Designing a nanobody against a CENP-V/GFA domain protein

The target is a CENP-V/GFA domain-containing protein, and the sequence used here may cover just one domain of it. The site in question combines a few beta strands with the loops and helical residues beside them. The binder is a nanobody, a single antibody domain with three binding loops called CDR1, CDR2 and CDR3. All structures and effects on binding described here come from computer prediction, not from experiments.

Target sequence: MALDGHCMCGAVTWTYSGDVTRNLVCHCADCQRATSAPFTAFLGMRPGQLRWTGDIRHYESSPNTFRGFCPSCGTRLYFRSDRWPDEVHVHAATLTDPDDYQPDAQVLMRSRLKWLDRLPSIPAHEGFQRAPADRPAVEDG

Starting nanobody: QLQLVESGGGLVQAGGSMRLSCAASRNLIRFVAGWHRQAPGKQRELVAKIIAKILIYADSVKGRFTISRDNTKNTVYLQMNSLKVEDTAVYYCAAKELRMGEYYWGQGTQVTVSS

Predicted starting complex, target first:
Amino acid sequence: MALDGHCMCGAVTWTYSGDVTRNLVCHCADCQRATSAPFTAFLGMRPGQLRWTGDIRHYESSPNTFRGFCPSCGTRLYFRSDRWPDEVHVHAATLTDPDDYQPDAQVLMRSRLKWLDRLPSIPAHEGFQRAPADRPAVEDG
Amino acid sequence: QLQLVESGGGLVQAGGSMRLSCAASRNLIRFVAGWHRQAPGKQRELVAKIIAKILIYADSVKGRFTISRDNTKNTVYLQMNSLKVEDTAVYYCAAKELRMGEYYWGQGTQVTVSS
Repeated sequence: MALDGHCMCGAVTWTYSGDVTRNLVCHCADCQRATSAPFTAFLGMRPGQLRWTGDIRHYESSPNTFRGFCPSCGTRLYFRSDRWPDEVHVHAATLTDPDDYQPDAQVLMRSRLKWLDRLPSIPAHEGFQRAPADRPAVEDG
Repeated sequence: QLQLVESGGGLVQAGGSMRLSCAASRNLIRFVAGWHRQAPGKQRELVAKIIAKILIYADSVKGRFTISRDNTKNTVYLQMNSLKVEDTAVYYCAAKELRMGEYYWGQGTQVTVSS
């Protein structure tokens, strides 16, 4: 069954018809900066079987390494590098149904943020820690 | 906060056509919207969905079914052509906001294809 996903605003979508080549969480510092999050999850894909719709912009984060994003909403979409010419890595949280993602591995553990060890032990809330104000979010918050 | 109401189901002869409609209580522009079905004794499965400009179909219906959306009427349609007995199922409209992970579901409409 093919996979599919989209950015936050829907201007960019993707479909993938191949086998997932890698299924991993990456802790490297560049991934942390690219997503502003402690790590990111990737689906490794073969470029010839991945189809994009919409306008994607990229940033060359180091020589021959490119990080794609939606220019309308900022969603981070892909990572690719000429060091792995047969792979493109799509951010798994962009899956239409991201809860279907189950990673097989973690990489670049040497850069893993140590406070992640505390996540299971800090208080968890099913909803907001503090209820939102009565003012409606702008169409967007 | 989103209500979805299906209509258009019923009995149809094999080889025939039928159009399902799903009326939404609000605009679906920023939603993934689609149709799923559940045949007796089987798990619910995707039939078709629309994500922005992209139409996605299950292999079993590709070429026979067409999903479409009229954003001015807050309605999603499923045109079903060349119907087969194996298309018999309860058809559910489903939608979720692009930014959210939870689906809203309609109550379902029965489609029965007789030989």

Residues are numbered sequentially along each chain, without an antibody numbering scheme. At the start, V32 in CDR1 rests on target T96. In CDR2, K49 forms a salt bridge with target D4, I51 lies against target D4, H6 and T96, I54 meets target T13 and T53, and I56 leans on target D4. In CDR3, K96 and Y103 hydrogen bond to the target's T96 backbone and D97 respectively, while L98 touches target H6 and R99 touches target M8.

Each variant is made from, and compared with, the best nanobody so far, called the working design. All mutations are in the nanobody.

What happens with R30G, which removes an arginine side chain from CDR1? Computed binding goes down. The arginine only grazes target C9, and the glycine variant cannot be placed reliably on the target, so the contacts explain little. Glycine may make the loop too flexible to hold its shape.

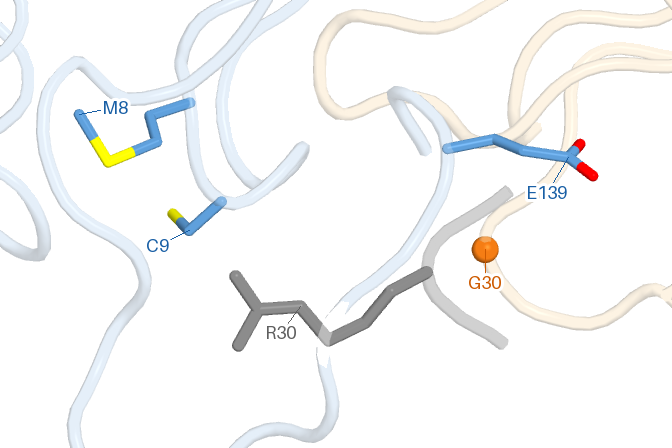
R30G near target M8, C9 and E139, with the old side chain in gray, the new in orange and target residues in blue. Dashes in these pictures mark polar contacts in a single prediction; the description keeps to bonds found in a majority of the models.

How does A52V, a step up in size in CDR2, fare? Predicted affinity stays about the same. Alanine hardly reaches target G10 and T13, whereas valine settles against both. The added contact brings no evident benefit, so the working design keeps alanine.

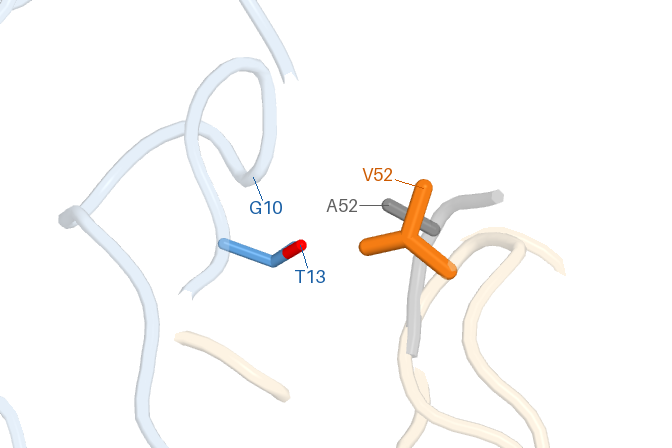
A52V beside target G10 and T13.

What about an aromatic ring in CDR2, through I56F? This mutation is expected to reduce affinity sharply. Isoleucine sits against D4 on a target strand, and with phenylalanine the model finds no dependable arrangement for the complex. A broad, rigid ring may not fit where the branched side chain does.

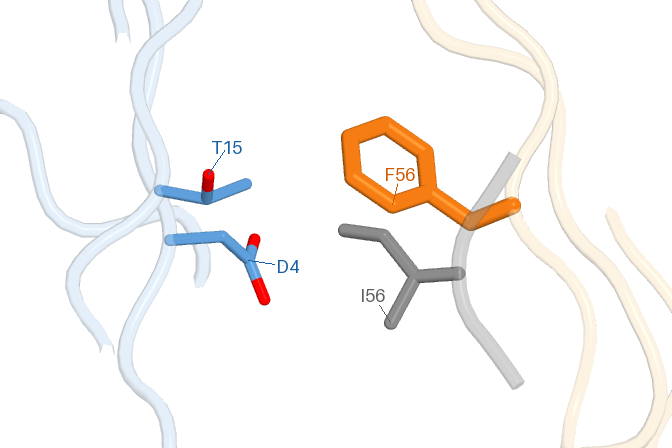
I56F beside target D4 and T15.

Back at position 52 of CDR2, what does A52G do? It lowers computed binding. Alanine's contact with target G10 and T13 is faint, yet without its methyl group the nanobody's placement becomes uncertain. Since valine is tolerated here, the cost may come from glycine loosening the backbone.

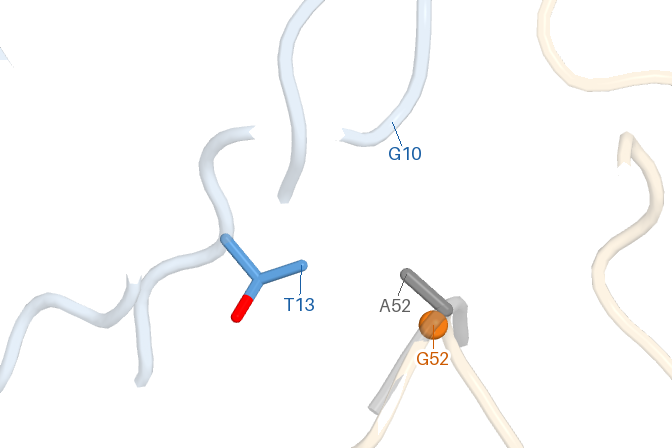
A52G with target G10 and T13.

Does it matter if R30N puts a neutral, polar residue in CDR1? Computed binding is essentially unchanged. Asparagine gives up the arginine's glancing touch on target C9 and makes no lasting contact of its own. Neither that touch nor the positive charge appears necessary, but with nothing gained, R30 stays.

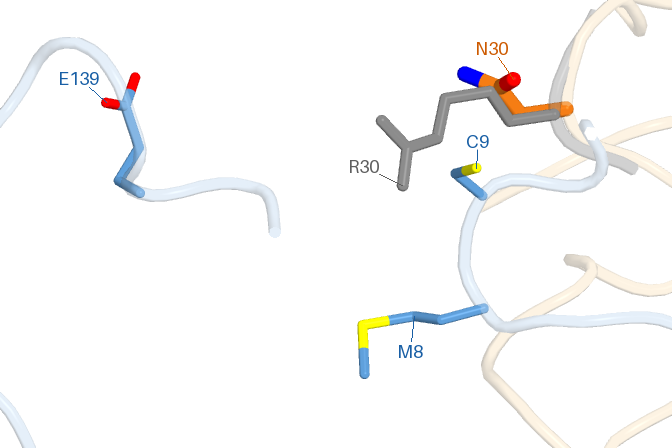
R30N near target M8, C9 and E139.

What if I54Q and I56K in CDR2 are combined with K96Y in CDR3? Computed binding goes down steeply. The original residues cover target T13 and T53, lean on target D4 and hydrogen bond to the target T96 backbone, and the variant has no trustworthy bound structure to compare. A lysine near an aspartate sounds attractive, but opposite charges need suitable geometry to pair. The loss cannot be assigned to any one of these mutations.

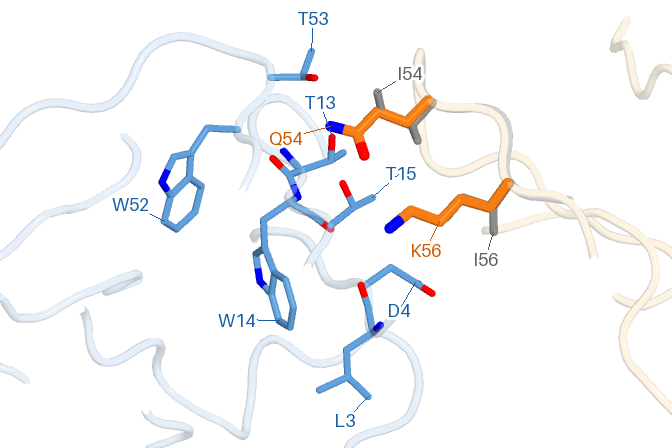
I54Q and I56K, with the variant laid onto the earlier design's pose, near target D4, T13, T15 and T53.

And a hydrophobic residue in CDR1, with R30L? Expected affinity holds about level, and the mutation is not adopted. Leucine brushes target C9 much as arginine does. Charged, polar and hydrophobic residues all perform alike here, which supports the idea that glycine's drawback is flexibility.

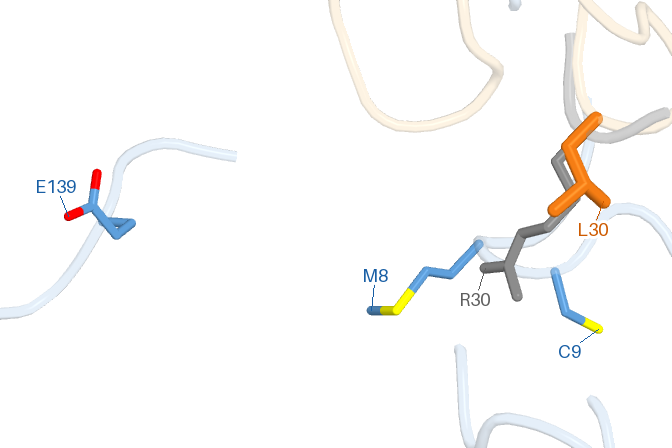
R30L near target M8, C9 and E139.

What comes of G101R, which adds a long, positive side chain to CDR3? It is expected to enhance affinity. Glycine makes no consistent contact with the target, while arginine forms a salt bridge with D99 in a helical stretch of the target. Pairing with this acidic residue is the likely source of the gain, though replacing glycine could also steady the loop. G101R joins the working design.

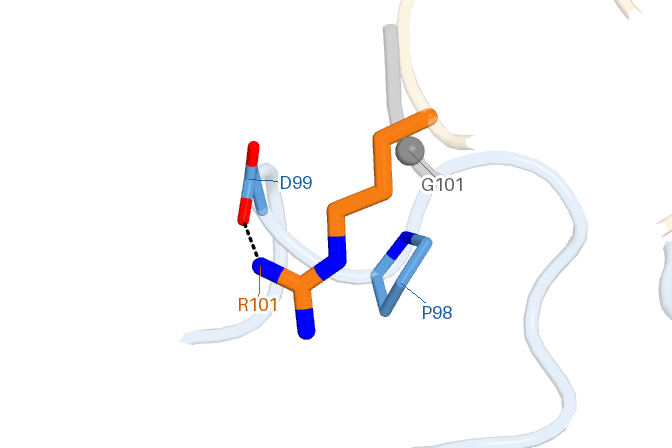
G101R beside target P98 and D99.

How does the nanobody respond to V32Y in CDR1? Predicted binding falls a long way. Valine rests on target T96, a loop residue that the nanobody's I51 and K96 also contact. The tyrosine variant cannot be positioned with confidence, plausibly because its large ring crowds a spot where all three binding loops meet.

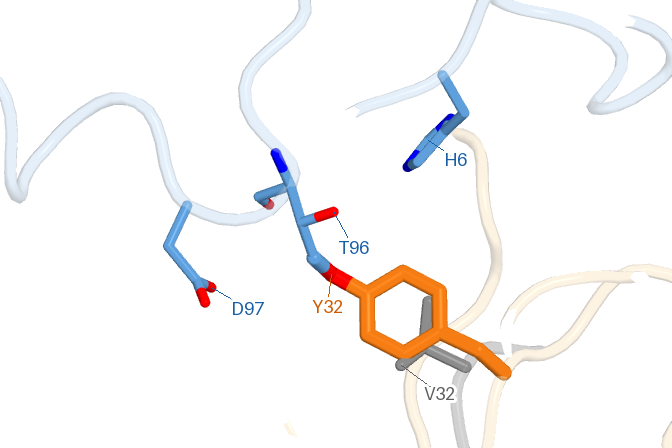
V32Y with target H6, T96 and D97.

What does K49N, a shorter and uncharged residue in CDR2, do? A large reduction in affinity is expected. Lysine forms the salt bridge with target D4, and asparagine has neither the charge nor the reach to reproduce it. No clear binding mode emerges, suggesting that this charge pair helps anchor the nanobody.

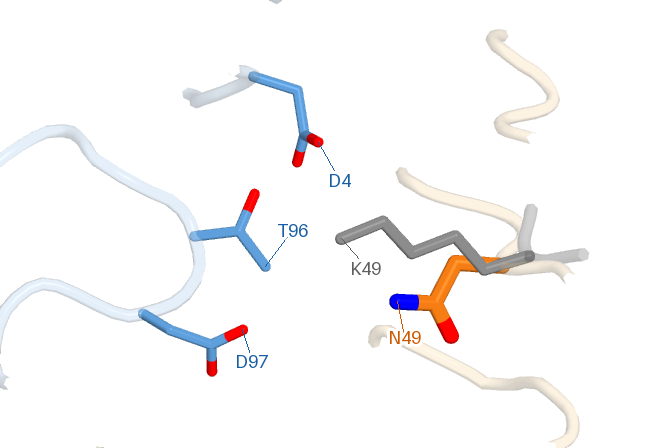
K49N with target D4, T96 and D97.

What happens when I54L in CDR2 comes together with K96R and L98F in CDR3? Computed binding goes up. Arginine keeps the lysine's hydrogen bond to the target T96 backbone, lies against that residue and adds a hydrogen bond to target H6. Phenylalanine retains the leucine's contact with target H6 and extends to C9 and G10 in the adjoining loop. L54 stays on target T13 but exchanges target T53 for T15, and the nanobody's I51 loses contact with target D4.

Arginine's branched head offers more ways to donate hydrogen bonds, and phenylalanine presents a wider face, so fuller contact around target H6 is a reasonable explanation. No mutation is tested alone, however, so the credit belongs to the set. All three enter the working design.

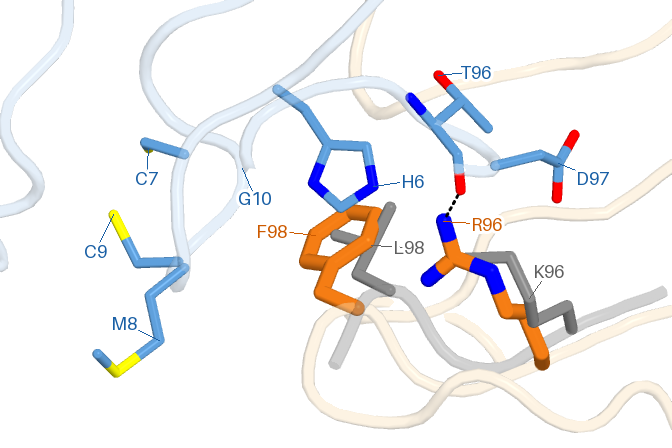
L98F and K96R with target H6, C9, G10 and T96.

With arginine now at position 96 of CDR3, what does R96Y do? It sends computed binding far down. Arginine hydrogen bonds to both target H6 and the target T96 backbone, and the tyrosine variant yields no convincing complex. A stiff ring tipped with a hydroxyl probably cannot follow the same path to those partners.

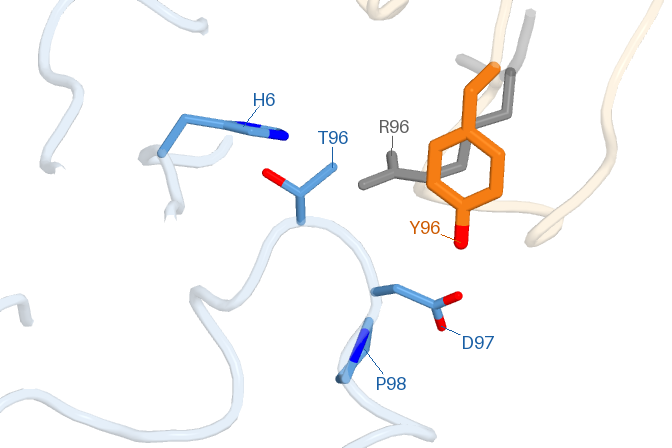
R96Y with target H6, T96, D97 and P98.

How about a smaller, polar residue in CDR2, through L54T? The mutation is expected to enhance affinity. Leucine lies against target T13 and T15. Threonine lets go of T15 but stays against T13 and forms a hydrogen bond with it. This strand surface carries hydroxyl groups, so a compact polar partner may suit it better than a purely hydrophobic one. L54T is carried forward.

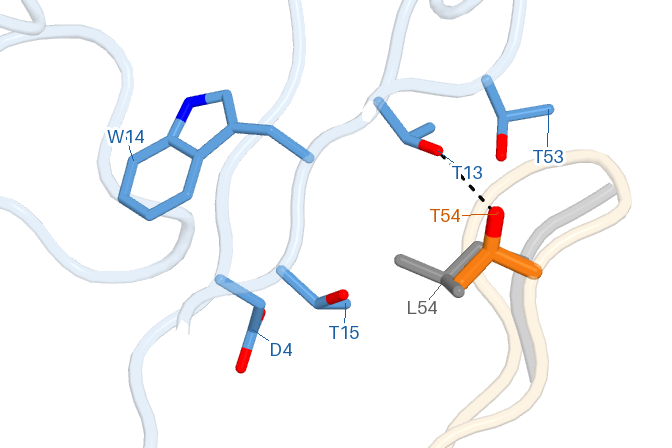
L54T with target T13, T15 and T53.

What is the effect of T54H and I56H in CDR2 together with M100N in CDR3? Computed binding drops heavily. In the working design, T54 hydrogen bonds to target T13, I56 fits against target D4 and T15, and M100 touches target E139. The variant's placement is too uncertain to say what survives. Two rings may crowd the target strands, although this variant cannot separate the three mutations.

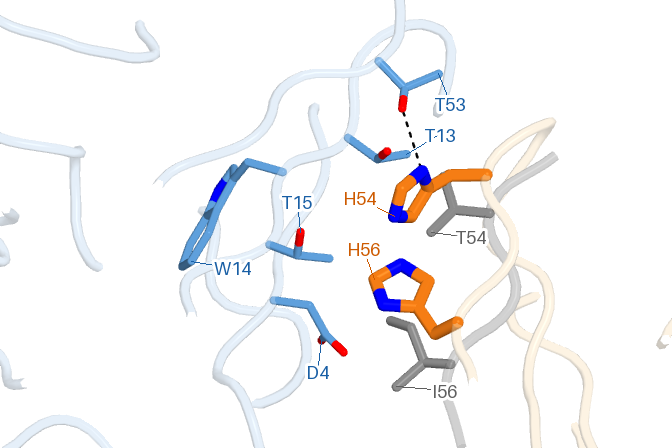
T54H and I56H with target D4, T13, T15 and T53.

What about one mutation in each loop, with V32T, I51H and F98M? Together they are expected to reduce affinity greatly. Beforehand, V32 rests on target T96, I51 spans target H6, T13 and T96, and F98 covers target H6, C9 and G10. Afterward, the model cannot settle on a bound arrangement. Adding polarity and removing the phenyl ring probably disturbs this closely fitted patch, but each mutation's share is unknown.

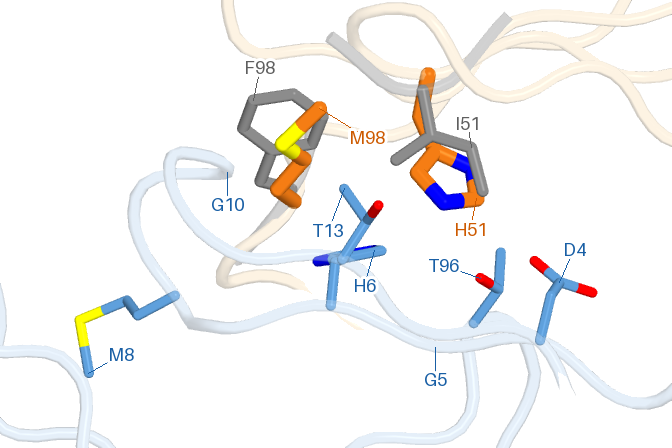
I51H and F98M with target H6, G10, T13 and T96.

What does I56H in CDR2 do by itself? Computed binding goes down by a wide margin. Isoleucine's contacts with target D4 and T15 give way to a hydrogen bond with D4 and a contact with target A2. Nearby, the nanobody's I51 regains target D4, while its T54 no longer sits snugly against target T13. The new hydrogen bond apparently cannot make up for a poorer fit along the strands. This mutation alone could account for the decline seen when it accompanies T54H and M100N.

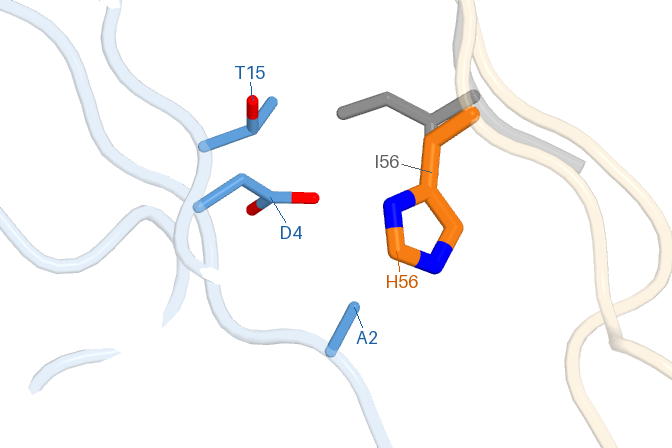
I56H with target A2, D4 and T15.

What follows from reversing a CDR2 charge with K49D? Affinity is expected to be much reduced, and no reliable complex is predicted. Aspartate would put a negative charge near target D4, the lysine's salt bridge partner. Since neutral asparagine also does badly, losing the bridge may be enough to explain the result, even without repulsion.

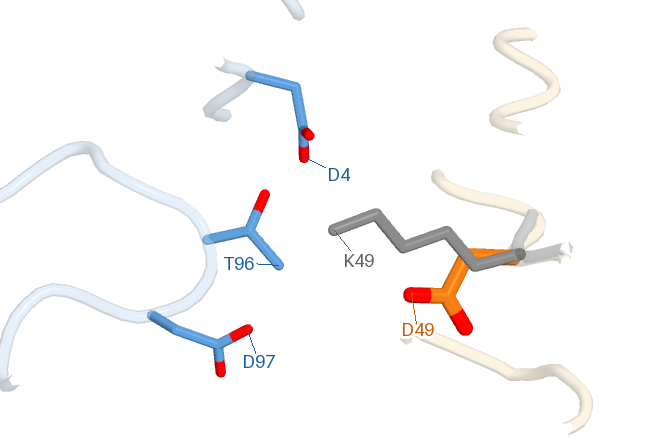
K49D with target D4, T96 and D97.

How does R96L, a hydrophobic replacement in CDR3, compare? Computed binding goes down. Leucine still lies against target T96, but its side chain cannot make the arginine's hydrogen bonds to that residue's backbone or to target H6. The nanobody's I51 also loses contact with target T96. The decline is milder than with tyrosine, suggesting that leucine fits the space but lacks the polar interactions. Arginine stays.

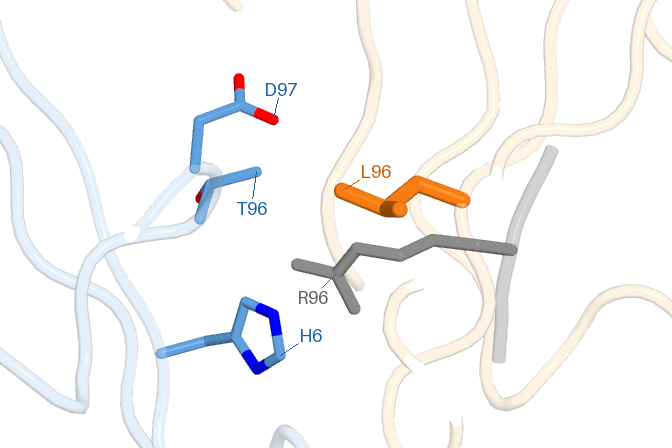
R96L with target H6, T96 and D97.

The best design overall differs from the start by I54T (by way of leucine), K96R, L98F and G101R. Its computed binding is far better than that of the starting nanobody, and its interface is predicted with moderate confidence.

Final nanobody: QLQLVESGGGLVQAGGSMRLSCAASRNLIRFVAGWHRQAPGKQRELVAKIIAKTLIYADSVKGRFTISRDNTKNTVYLQMNSLKVEDTAVYYCAAREFRMREYYWGQGTQVTVSS

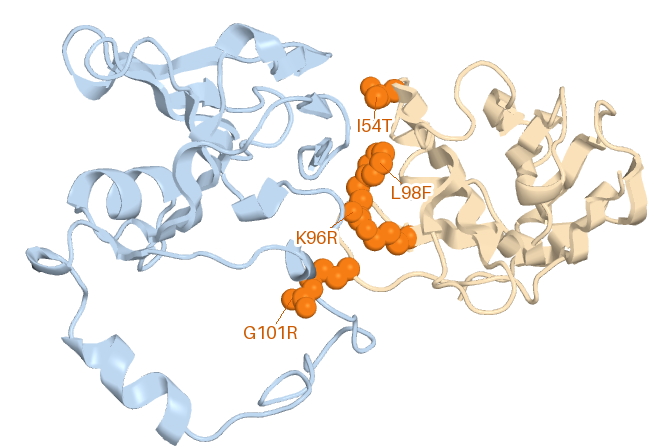
The whole final complex, with the target in pale blue, the nanobody in pale orange and side chains that differ from the start as orange spheres.

For this target, the predictions favor positive side chains that reach its aspartates: the nanobody's K49 for target D4, and R101 for target D99. Around target H6 and T96, they favor nonpolar contact from V32, I51 and F98, along with a long hydrogen bond donor, arginine, at nanobody position 96. Along the target strands, they favor a small polar residue, T54, facing target T13, and a branched aliphatic one, I56, against target D4 and T15. The nanobody's R99, M100 and Y103 complete the interface at target M8, E139 and D97 respectively, though their individual importance is untested.

The predictions argue against rings at nanobody positions 32, 56 and 96, and against giving up the lysine at 49. Positions 30 and 52 lie at the fringe of the interface and tolerate some variety, but glycine is best avoided at both.